# Designing a Minibinder for the Molybdopterin Synthase Sulfur Carrier Subunit, Round by Round

The target is the molybdopterin synthase sulfur carrier subunit from an unclassified gammaproteobacterium.

Target sequence: MIKLVFFASLREELGCGSLEIEFNQPLRLSALIKQLEKKKGNHWGKVLASESVKIAINKEIVVNDELLSDGCEVAFLPPVTGG

Starting binder sequence: SEEERREAEEILRKLGEVREGFKRALERFKGARSKKGRELARKARQATDHAASAIVFLREYAREASPEELPYYLEVFERTLEKLEKDLKELEAQ

The two are predicted to dock like this:
Amino acid sequence: MIKLVFFASLREELGCGSLEIEFNQPLRLSALIKQLEKKKGNHWGKVLASESVKIAINKEIVVNDELLSDGCEVAFLPPVTGG
Amino acid sequence: SEEERREAEEILRKLGEVREGFKRALERFKGARSKKGRELARKARQATDHAASAIVFLREYAREASPEELPYYLEVFERTLEKLEKDLKELEAQ
């Protein structure tokens, strides 16, 4: 299983604070986002693929399209530019 | 909590110190003629920017964090700090 966590305004915008998905094979972060877009709709894809959103894997911020491991946690952190 | 807020401020302070360390390393390597020296300068500049960005993000996230979110942000940025501290020591050894 891979655990997904959505913080602050992302939680509100998506209507979801956390989600678990099955880990069947190695998966890139970009492929994860595409799967979410297909399963949840284009809004999820647009929000999560935004360059202003930061992503942490196992609580370490990543900048590359990392390969996800079984049992990892992927957190999506909102943009810092507020209103 | 107040203790978690103090922890955030300590991480912010240390990120500032690491940023200044990378800036000093950049000054050391600027004007380098060798390919290795120029690469070290590029790495120092990138790490300076990374530390500066981390400061901005942690400050903003901590300001708006719910009680459940704040400990998570602290752990993320503590790990970021540890990575930058390690990178700085490696760069200073050059």
């Amino acid at each position: 299983m891979i655990k997904l966590v959505f913080f602050a305004s992302l939680r509100e915008e998506l209507g979801c604070g956390s989600l678990e998905i099955e880990f069947n094979q190695p998966l890139r972060l970009s492929a994860l986002i595409k799967q979410l877009e297909k399963k949840k709709g284009n809004h999820w894809g647009k929000v999560l693929a935004s360059e202003s959103v930061k992503i942490a894997i196992n609580k370490e911020i990543v900048v590359n399209d990392e390969l996800l491991s079984d049992g990892c946690e992927v957190a999506f952190l909102p943009p810092v530019t507020g209103g | 909590s107040e203790e978690e807020r103090r922890e955030a401020e300590e991480i912010l302070r240390k990120l500032g110190e690491v940023r200044e360390g990378f800036k000093r390393a950049l000054e050391r390597f600027k004007g380098a003629r060798s390919k290795k020296g120029r690469e070290l300068a590029r790495k120092a500049r990138q790490a300076t920017d990374h530390a500066a960005s981390a400061i901005v993000f942690l400050r903003e996230y901590a300001r708006e964090a719910s009680p459940e979110e704040l400990p998570y942000y602290l752990e993320v940025f503590e790990r970021t700090l540890e990575k930058l501290e390690k990178d700085l020591k490696e760069l200073e050894a050059q």

Every structure and every outcome below is computed, not measured: a change in binding here means a change in how a structure prediction model scores that variant's interface.

## 1. A to L at position 54

Q: The starting design is the first parent sequence, the one each mutation is judged against. Position 54 is in the binder's helix 2. What happens when its small alanine becomes leucine?

A: The mutation is predicted to strengthen binding by a large margin, so L54 is carried forward. A54 had no steady contact with the target, whereas L54 rests against the target's I61. Nearby, the binder's Q46 gains a contact with V63 and an H-bond to N64, and H50 also reaches I61. One contact is lost, between the binder's Y72 and the target's E73. A likely reason for the gain is that leucine's larger greasy side chain covers a greasy target residue that alanine was too short to reach.

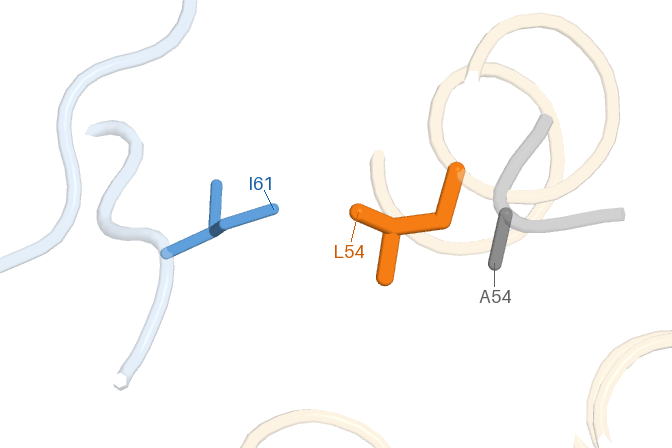
Close-up of A to L at position 54, with the old side chain gray, the new one orange and the target's I61 blue. Here and below, any dashes link polar atoms that lie close in one sampled model; only those that persist from model to model count as bonds in the text.

## 2. F to Y at position 57, with R to Q at position 63

Q: Both residues are in helix 2. Tyrosine is phenylalanine plus a hydroxyl group, and glutamine gives up arginine's positive charge. Does the pair help?

A: Predicted affinity is essentially unchanged, and the parent sequence stays as it was. Y57 keeps F57's contact with the target's K54, trades S52 for V80, and forms an H-bond to the backbone of P78. However, the binder's Y61 loses its own H-bond to that same backbone, along with its contact with L77. R63 made only a marginal contact with G83, and Q63 makes no steady one. Perhaps the new H-bond merely replaces the old one, leaving little net gain.

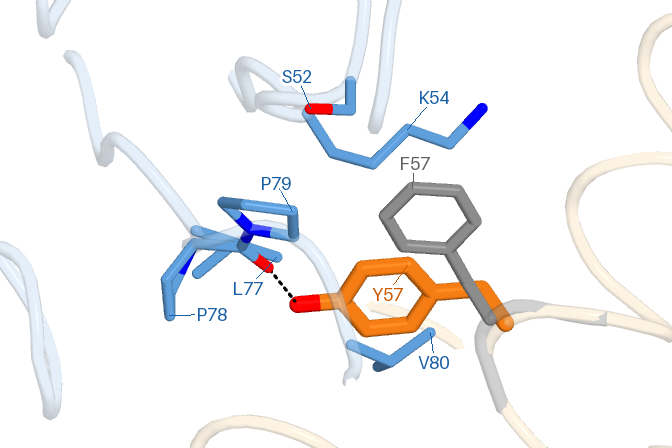
Close-up of F to Y at position 57, with the target's S52, K54, L77, P78, P79 and V80.

## 3. H to W at position 50

Q: Position 50 is in helix 2, one turn before L54. Would a much larger aromatic side chain do better here than histidine?

A: No, this variant scores below the parent sequence, and H50 is kept. Histidine touches the target's I61 and V63 and also makes an H-bond to the backbone of I61. Tryptophan keeps both contacts but loses that H-bond. The binder's Q46 also lets go of V63 and N64, and S53 loses an H-bond to K54. New contacts from Y72 to E73 and from V76 to A56 don't make up for this in the prediction. Tryptophan's bulk may be what disturbs its neighbors.

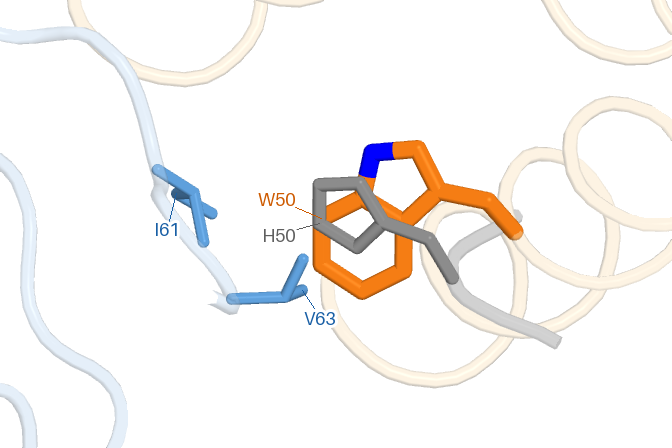
Close-up of H to W at position 50, with the target's I61 and V63.

## 4. Y to I at position 72

Q: Now to helix 3. Isoleucine is greasy but smaller than tyrosine, and it has neither a ring nor a hydroxyl. Can it take over at position 72?

A: The swap is expected to hurt binding badly, so Y72 stays. Tyrosine reaches across the target's F7, K59 and A75 and makes an H-bond to E73. Isoleucine keeps only F7. The binder's E69 loses its contact with F7 too, while E64 gains one with V80. The simplest inference is that isoleucine is too small, and too nonpolar, to do all that tyrosine does here.

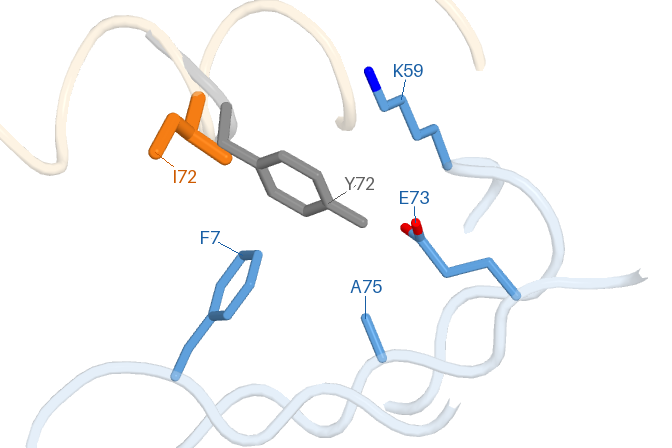
Close-up of Y to I at position 72, with the target's F7, K59, E73 and A75.

## 5. K to R at position 14

Q: Position 14 is in helix 1. Lysine and arginine are both long and positively charged. Does exchanging them matter?

A: Predicted affinity increases, and R14 joins the parent sequence. The contacts don't explain why: neither side chain has a steady contact with the target, and no other contact changes. The gain is best treated as an observation without a known cause.

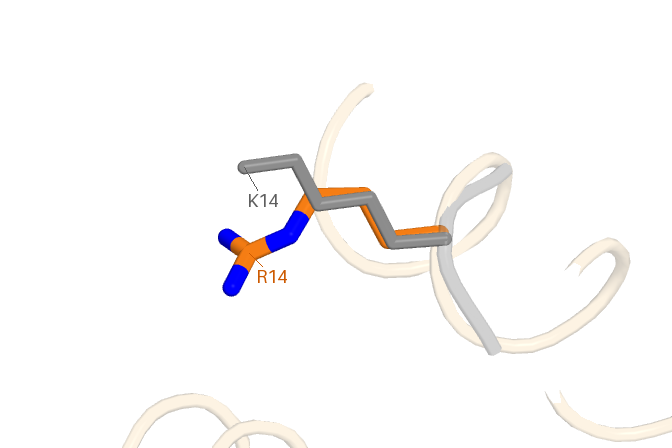
Close-up of K to R at position 14, where no target residue is close enough to be drawn.

## 6. E to D at position 60, with K to L at position 83

Q: The first mutation, in helix 2, shortens an acidic side chain. The second, in helix 3, replaces a positive charge with a greasy side chain. What does the pair do?

A: Together they are predicted to weaken binding severely, and neither is kept. The binder's E60 rested on the target's V80, which D60 hardly reaches. At position 83, lysine and leucine both touch the target's own E60, although leucine cannot offer the opposite charge. Around them, F57 moves from V80 to L77, P78 and P79, and Y61 loses both L77 and its H-bond to the backbone of P78. This round alone cannot divide the blame between the two mutations.

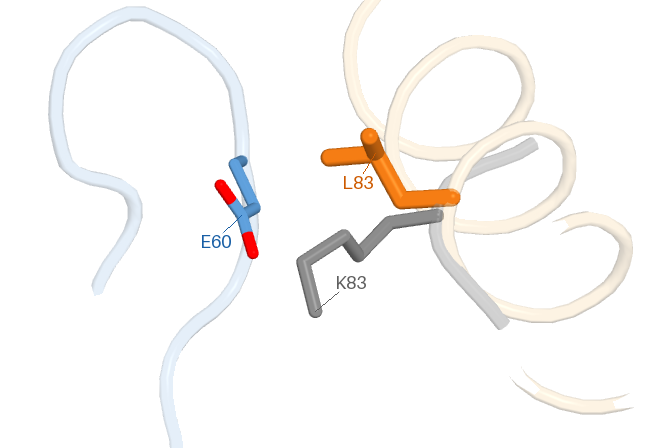
Close-up of K to L at position 83, with the target's E60.

## 7. E to Q at position 60, with E to L at position 64

Q: Both acidic residues are in helix 2, and both lose their negative charge here. Glutamine keeps glutamate's approximate size, while leucine is greasy. How does the variant fare?

A: It comes out about level with the parent sequence, which is left unchanged. Q60 keeps the contact with the target's V80. E64 was only at the edge of T81, and L64 has no steady contact at all. With so little altered at the interface, a flat result is unsurprising, though opposing effects from the two mutations cannot be ruled out.

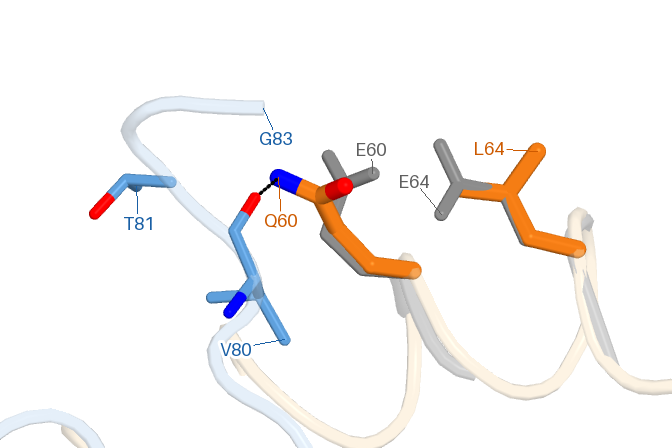
Close-up of E to Q at position 60 and E to L at position 64, with the target's V80, T81 and G83.

## 8. Y to L at position 61

Q: Position 61 is in helix 2. Leucine is greasy like much of tyrosine, but has no ring and no hydroxyl. Is greasiness enough?

A: Apparently not, since predicted affinity decreases sharply and Y61 is retained. Tyrosine contacts the target's L77, P78 and V80 and makes an H-bond to the backbone of P78. Leucine holds on to V80 alone. The binder's F57 picks up I61 and L77, and E64 picks up V80, but F77 loses its contact with I61. Leucine has no polar group with which to replace the lost H-bond, which probably contributes to the drop.

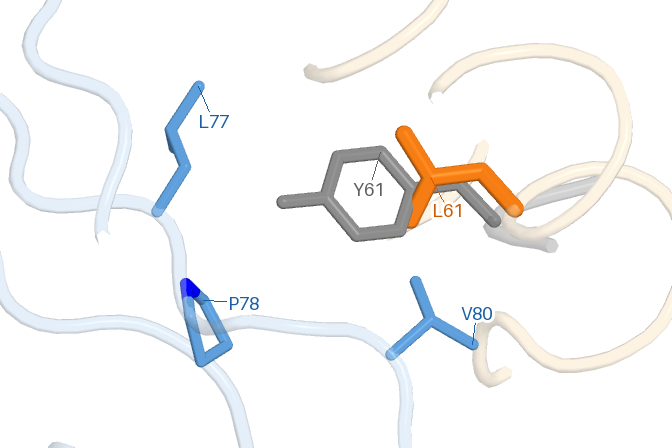
Close-up of Y to L at position 61, with the target's L77, P78 and V80.

## 9. V to Y at position 76, with T to R at position 80

Q: These helix 3 residues sit one turn apart, and both become much larger. Is there room for them?

A: The pair is predicted to weaken binding by a large margin, and V76 and T80 remain. In the parent sequence, V76 touches the target's K59 and I61, while T80 touches I61 and makes an H-bond to its backbone. For the variant, the model doesn't settle on a reliable placement against the target, so its new contacts cannot be read. Crowding by two bulky side chains is a plausible cause, but the round doesn't show which one matters more.

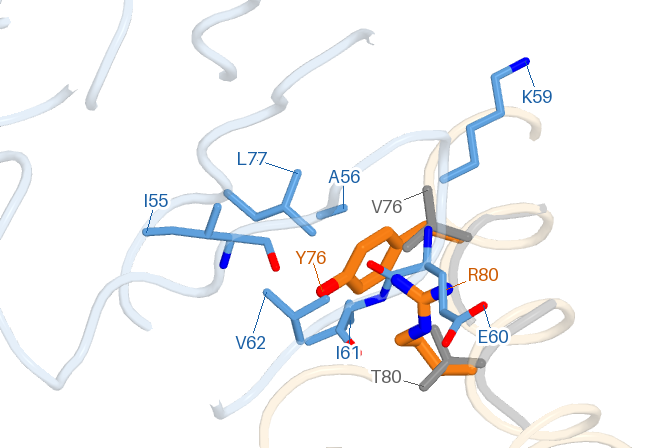
Close-up of V to Y at position 76 and T to R at position 80, with the variant laid onto the earlier design's pose and the target's I55, A56, K59, E60, I61, V62 and L77.

## 10. E to D at position 60

Q: This mutation appeared in round 6 alongside a change at position 83. What does it do by itself?

A: Alone, it scores below the parent sequence, though the loss is smaller than the pair's, and E60 stays. The interface shifts as it did in round 6: D60 hardly meets the target's V80, F57 moves off V80 onto L77, P78 and P79, and Y61 loses L77 and its H-bond to the backbone of P78. Aspartate has the same charge as glutamate but is shorter, so reach is the likely problem. The comparison also suggests that leucine at position 83 added harm of its own.

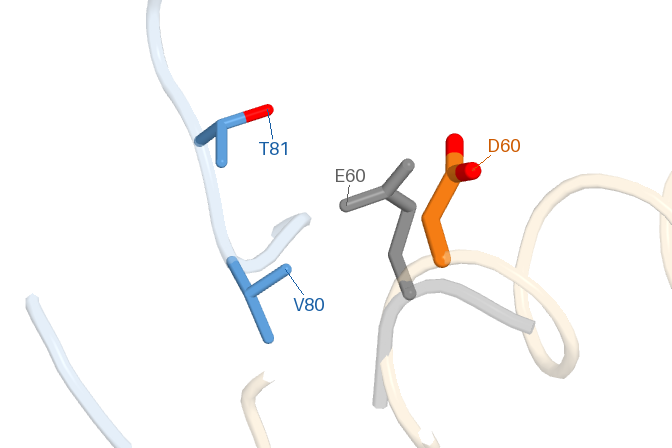
Close-up of E to D at position 60, with the target's V80 and T81.

## 11. F to R at position 57, with E to G at position 60

Q: In helix 2, a greasy ring becomes a long, positively charged side chain, and one turn later glutamate shrinks to glycine. What would you expect?

A: The pair is predicted to strengthen binding, and both R57 and G60 enter the parent sequence. F57 rested on the target's K54 and V80. R57 stays against K54, despite the like charges, and makes H-bonds to the backbone of S52 and P78. G60 keeps only a trace of the contact with V80. Elsewhere, the binder's E64 gains an H-bond to the backbone of T81, while Y61 loses L77. The new H-bonds may account for the gain, but the two mutations arrived together and neither can be credited alone.

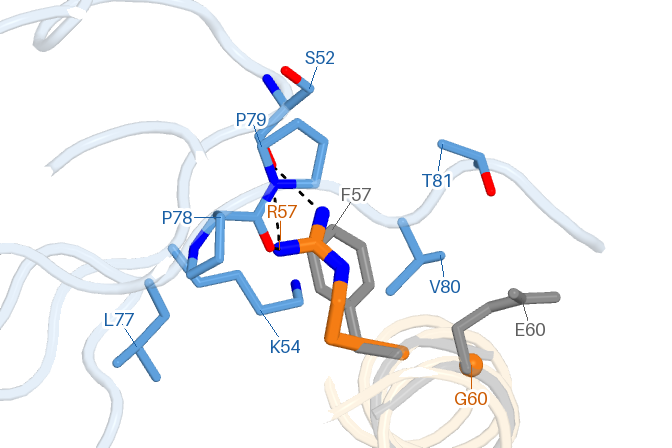
Close-up of F to R at position 57 and E to G at position 60, with the target's S52, K54, L77, P78, P79, V80 and T81.

## 12. E to P at position 64

Q: In the current parent sequence, E64 lies in helix 2, close to the end of the target's chain. Can proline stand in for it?

A: Binding is predicted to suffer greatly, and E64 is kept. Glutamate touches the target's T81 and makes H-bonds to both its side chain and its backbone, whereas proline makes no steady contact. The damage spreads: S53 loses its H-bond to K54, Y61 loses its H-bond to the backbone of P78, and R57 is no longer close to K54. Y72 does gain E73. Proline tends to disrupt helices, which may be why residues at a distance are affected.

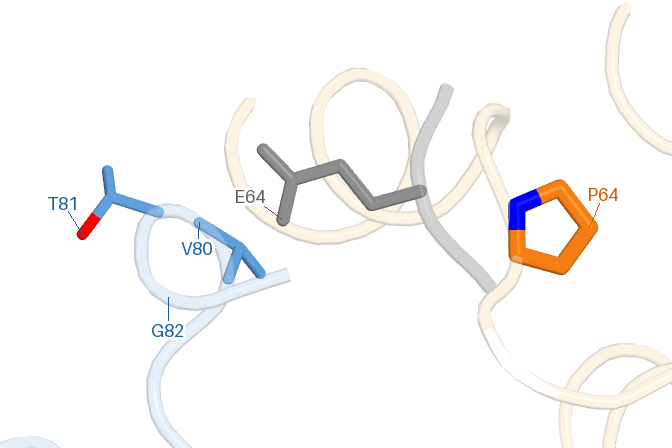
Close-up of E to P at position 64, with the target's V80, T81 and G82.

## 13. Y to F at position 61, with E to K at position 69

Q: The helix 2 mutation removes only a hydroxyl. The helix 3 mutation reverses a charge. How does the pair score?

A: Far below the parent sequence, so Y61 and E69 both remain. Y61 made an H-bond to the backbone of P78 and touched P78 and V80, but F61 only grazes V80. E69 touched F7 and A8, made an H-bond to the backbone of A8 and formed a salt bridge with the target's R11. K69 keeps F7 and places a positive charge near R11's own. Repulsion there is a reasonable suspect, but the lost tyrosine contacts could matter as much.

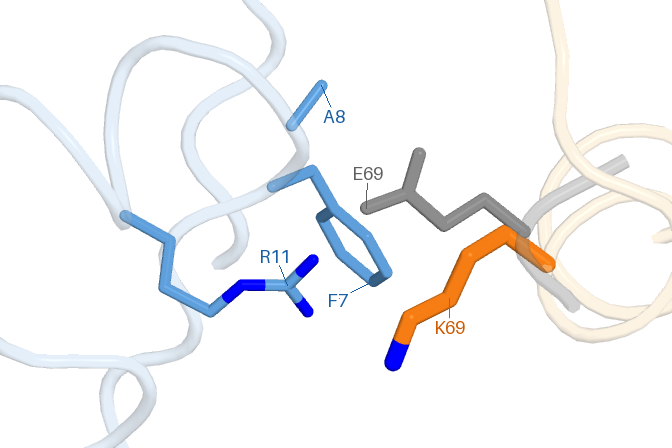
Close-up of E to K at position 69, with the target's F7, A8 and R11.

## 14. R to A at position 57

Q: R57 arrived together with G60. What happens if its side chain is cut back to alanine while G60 stays?

A: The change is expected to hurt binding, and R57 is retained. Alanine still touches the target's K54, but both H-bonds, to the backbone of S52 and of P78, disappear. Y61 regains L77, which isn't enough to compensate in the prediction. Alanine is too short and nonpolar to make those H-bonds, so they probably help. This supports arginine over alanine, but doesn't compare it with the original phenylalanine.

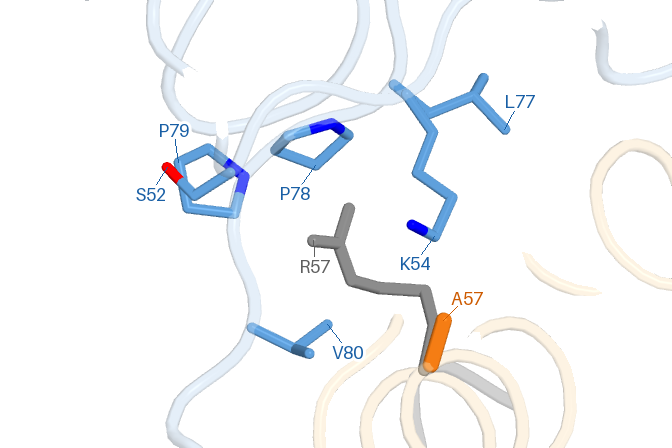
Close-up of R to A at position 57, with the target's S52, K54, L77, P78, P79 and V80.

## 15. F to M at position 77

Q: In helix 3, phenylalanine gives way to methionine, which is also greasy but flexible and without a ring. Is that a fair exchange?

A: Not by this prediction: affinity falls steeply, and F77 stays. Phenylalanine rests on the target's I61, while methionine finds no steady contact. The salt bridge between the binder's E69 and the target's R11 is lost as well. The flat, rigid ring probably suits this greasy spot better than a flexible chain does.

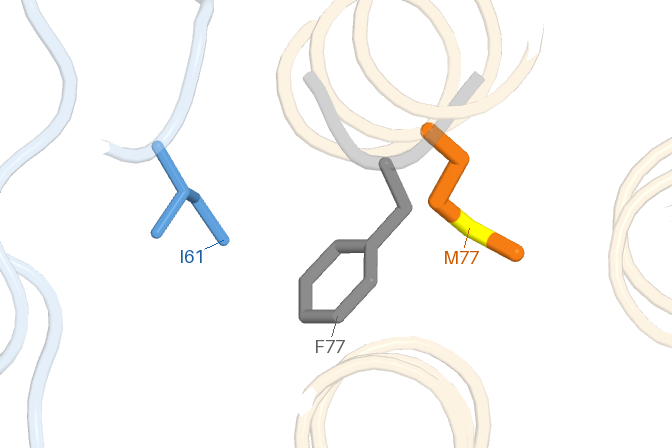
Close-up of F to M at position 77, with the target's I61.

## 16. Y to R at position 61, with R to A at position 63

Q: In helix 2, one arginine appears as another, two positions along, disappears. Can arginine do tyrosine's job at position 61?

A: The variant is predicted to bind much more weakly, and the parent sequence is unchanged. R61 still touches the target's V80 but loses P78 and the H-bond to its backbone. Position 63 has no steady contact before or after. Elsewhere, S53 loses its H-bond to K54, and T80 loses its contact with I61. Arginine can form H-bonds, but it lacks tyrosine's aromatic ring, which may matter beside P78. The change at position 63 makes this less than a clean test.

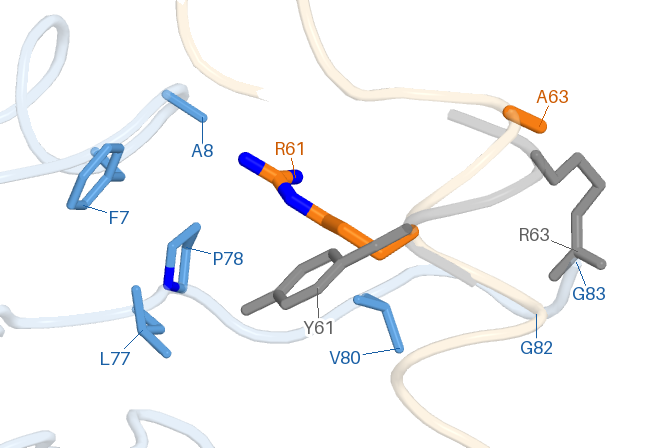
Close-up of Y to R at position 61 and R to A at position 63, with the target's F7, A8, L77, P78, V80, G82 and G83.

## 17. Y to L at position 73

Q: Y73 is next to Y72 in helix 3. Does leucine serve here?

A: Predicted affinity decreases, though not drastically, and Y73 is kept. Tyrosine touches the target's F7 and L77, and leucine keeps only L77. The smaller side chain probably cannot cover both greasy residues at once.

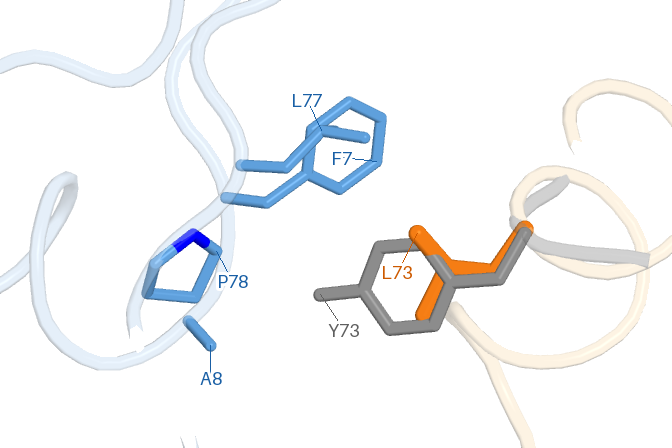
Close-up of Y to L at position 73, with the target's F7, A8, L77 and P78.

## 18. E to F at position 69, with Y to V at position 72

Q: Two helix 3 residues become greasy, one from an acid and one from a tyrosine. Does a greasier surface bind better?

A: The pair is predicted to weaken binding heavily, and neither mutation is adopted. F69 touches the target's F7, A8 and R11, but gives up the H-bond to the backbone of A8 and the salt bridge with R11. V72 keeps F7 and loses K59, A75 and the H-bond to E73. Y61 gains L77. Lost polar partners are a likely cause, though the two positions cannot be separated here.

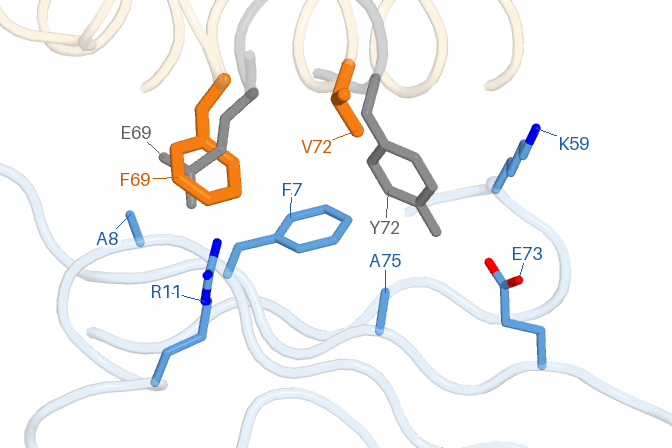
Close-up of E to F at position 69 and Y to V at position 72, with the target's F7, A8, R11, K59, E73 and A75.

## 19. Y to L at position 61

Q: Round 8 tried this mutation when positions 57 and 60 were still F and E. Does it fare differently now that they are R and G?

A: It doesn't: the variant again scores far below the parent sequence, and Y61 stays. Leucine keeps the target's V80 but loses P78 and the H-bond to its backbone, much as before. The same large loss in two parents suggests that the need for tyrosine doesn't depend on what occupies positions 57 and 60.

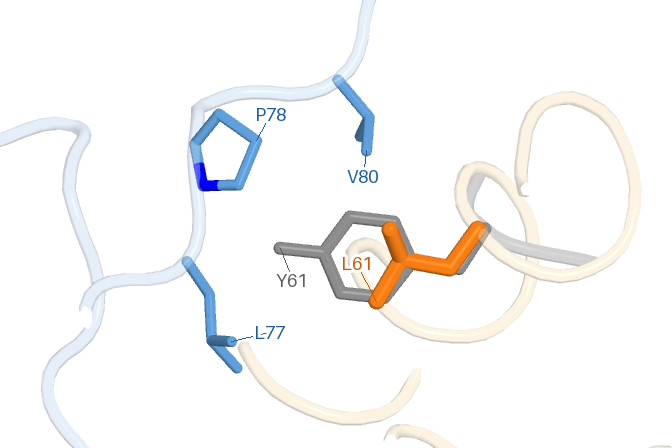
Close-up of Y to L at position 61, with the target's L77, P78 and V80.

## The best design

The best design overall is the parent sequence left by round 11. It carries L54, R14, R57 and G60, and is predicted to bind far better than the starting design.

Final binder sequence: SEEERREAEEILRRLGEVREGFKRALERFKGARSKKGRELARKARQATDHAASLIVRLRGYAREASPEELPYYLEVFERTLEKLEKDLKELEAQ

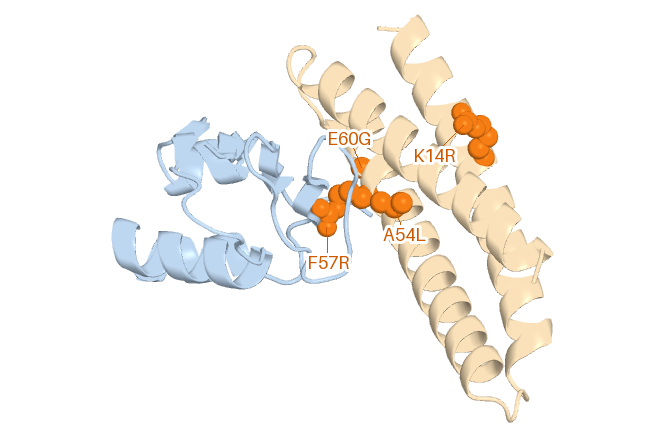
The whole final complex, with the target pale blue, the binder pale orange and the side chains that differ from the start shown as orange spheres.

## What this target wants from a binder

The predictions favor a two-helix surface that combines greasy contacts with well-placed polar ones. In helix 2, they favor leucine at position 54, against the target's I61, and histidine over tryptophan at position 50. Position 61 wants tyrosine: leucine fails twice, and phenylalanine and arginine fail in pairs. Arginine at position 57 is favored over alanine, apparently for its H-bonds to the target's backbone.

In helix 3, tyrosine is favored at positions 72 and 73 and phenylalanine at 77, where smaller or more flexible greasy side chains lose contacts. Glutamate at 69 suits the target's R11, although it was only ever changed alongside another residue. V76 and T80 are best left modest in size, with the same caution.

The predictions advise against proline at position 64 and aspartate at position 60. Glycine at 60 is tolerated alongside R57, but its own effect is unknown. They also suggest keeping lysine at 83, near the target's E60. The benefit of arginine at 14 remains unexplained. The broad lesson is to fill greasy gaps without giving up the polar partners that surround them.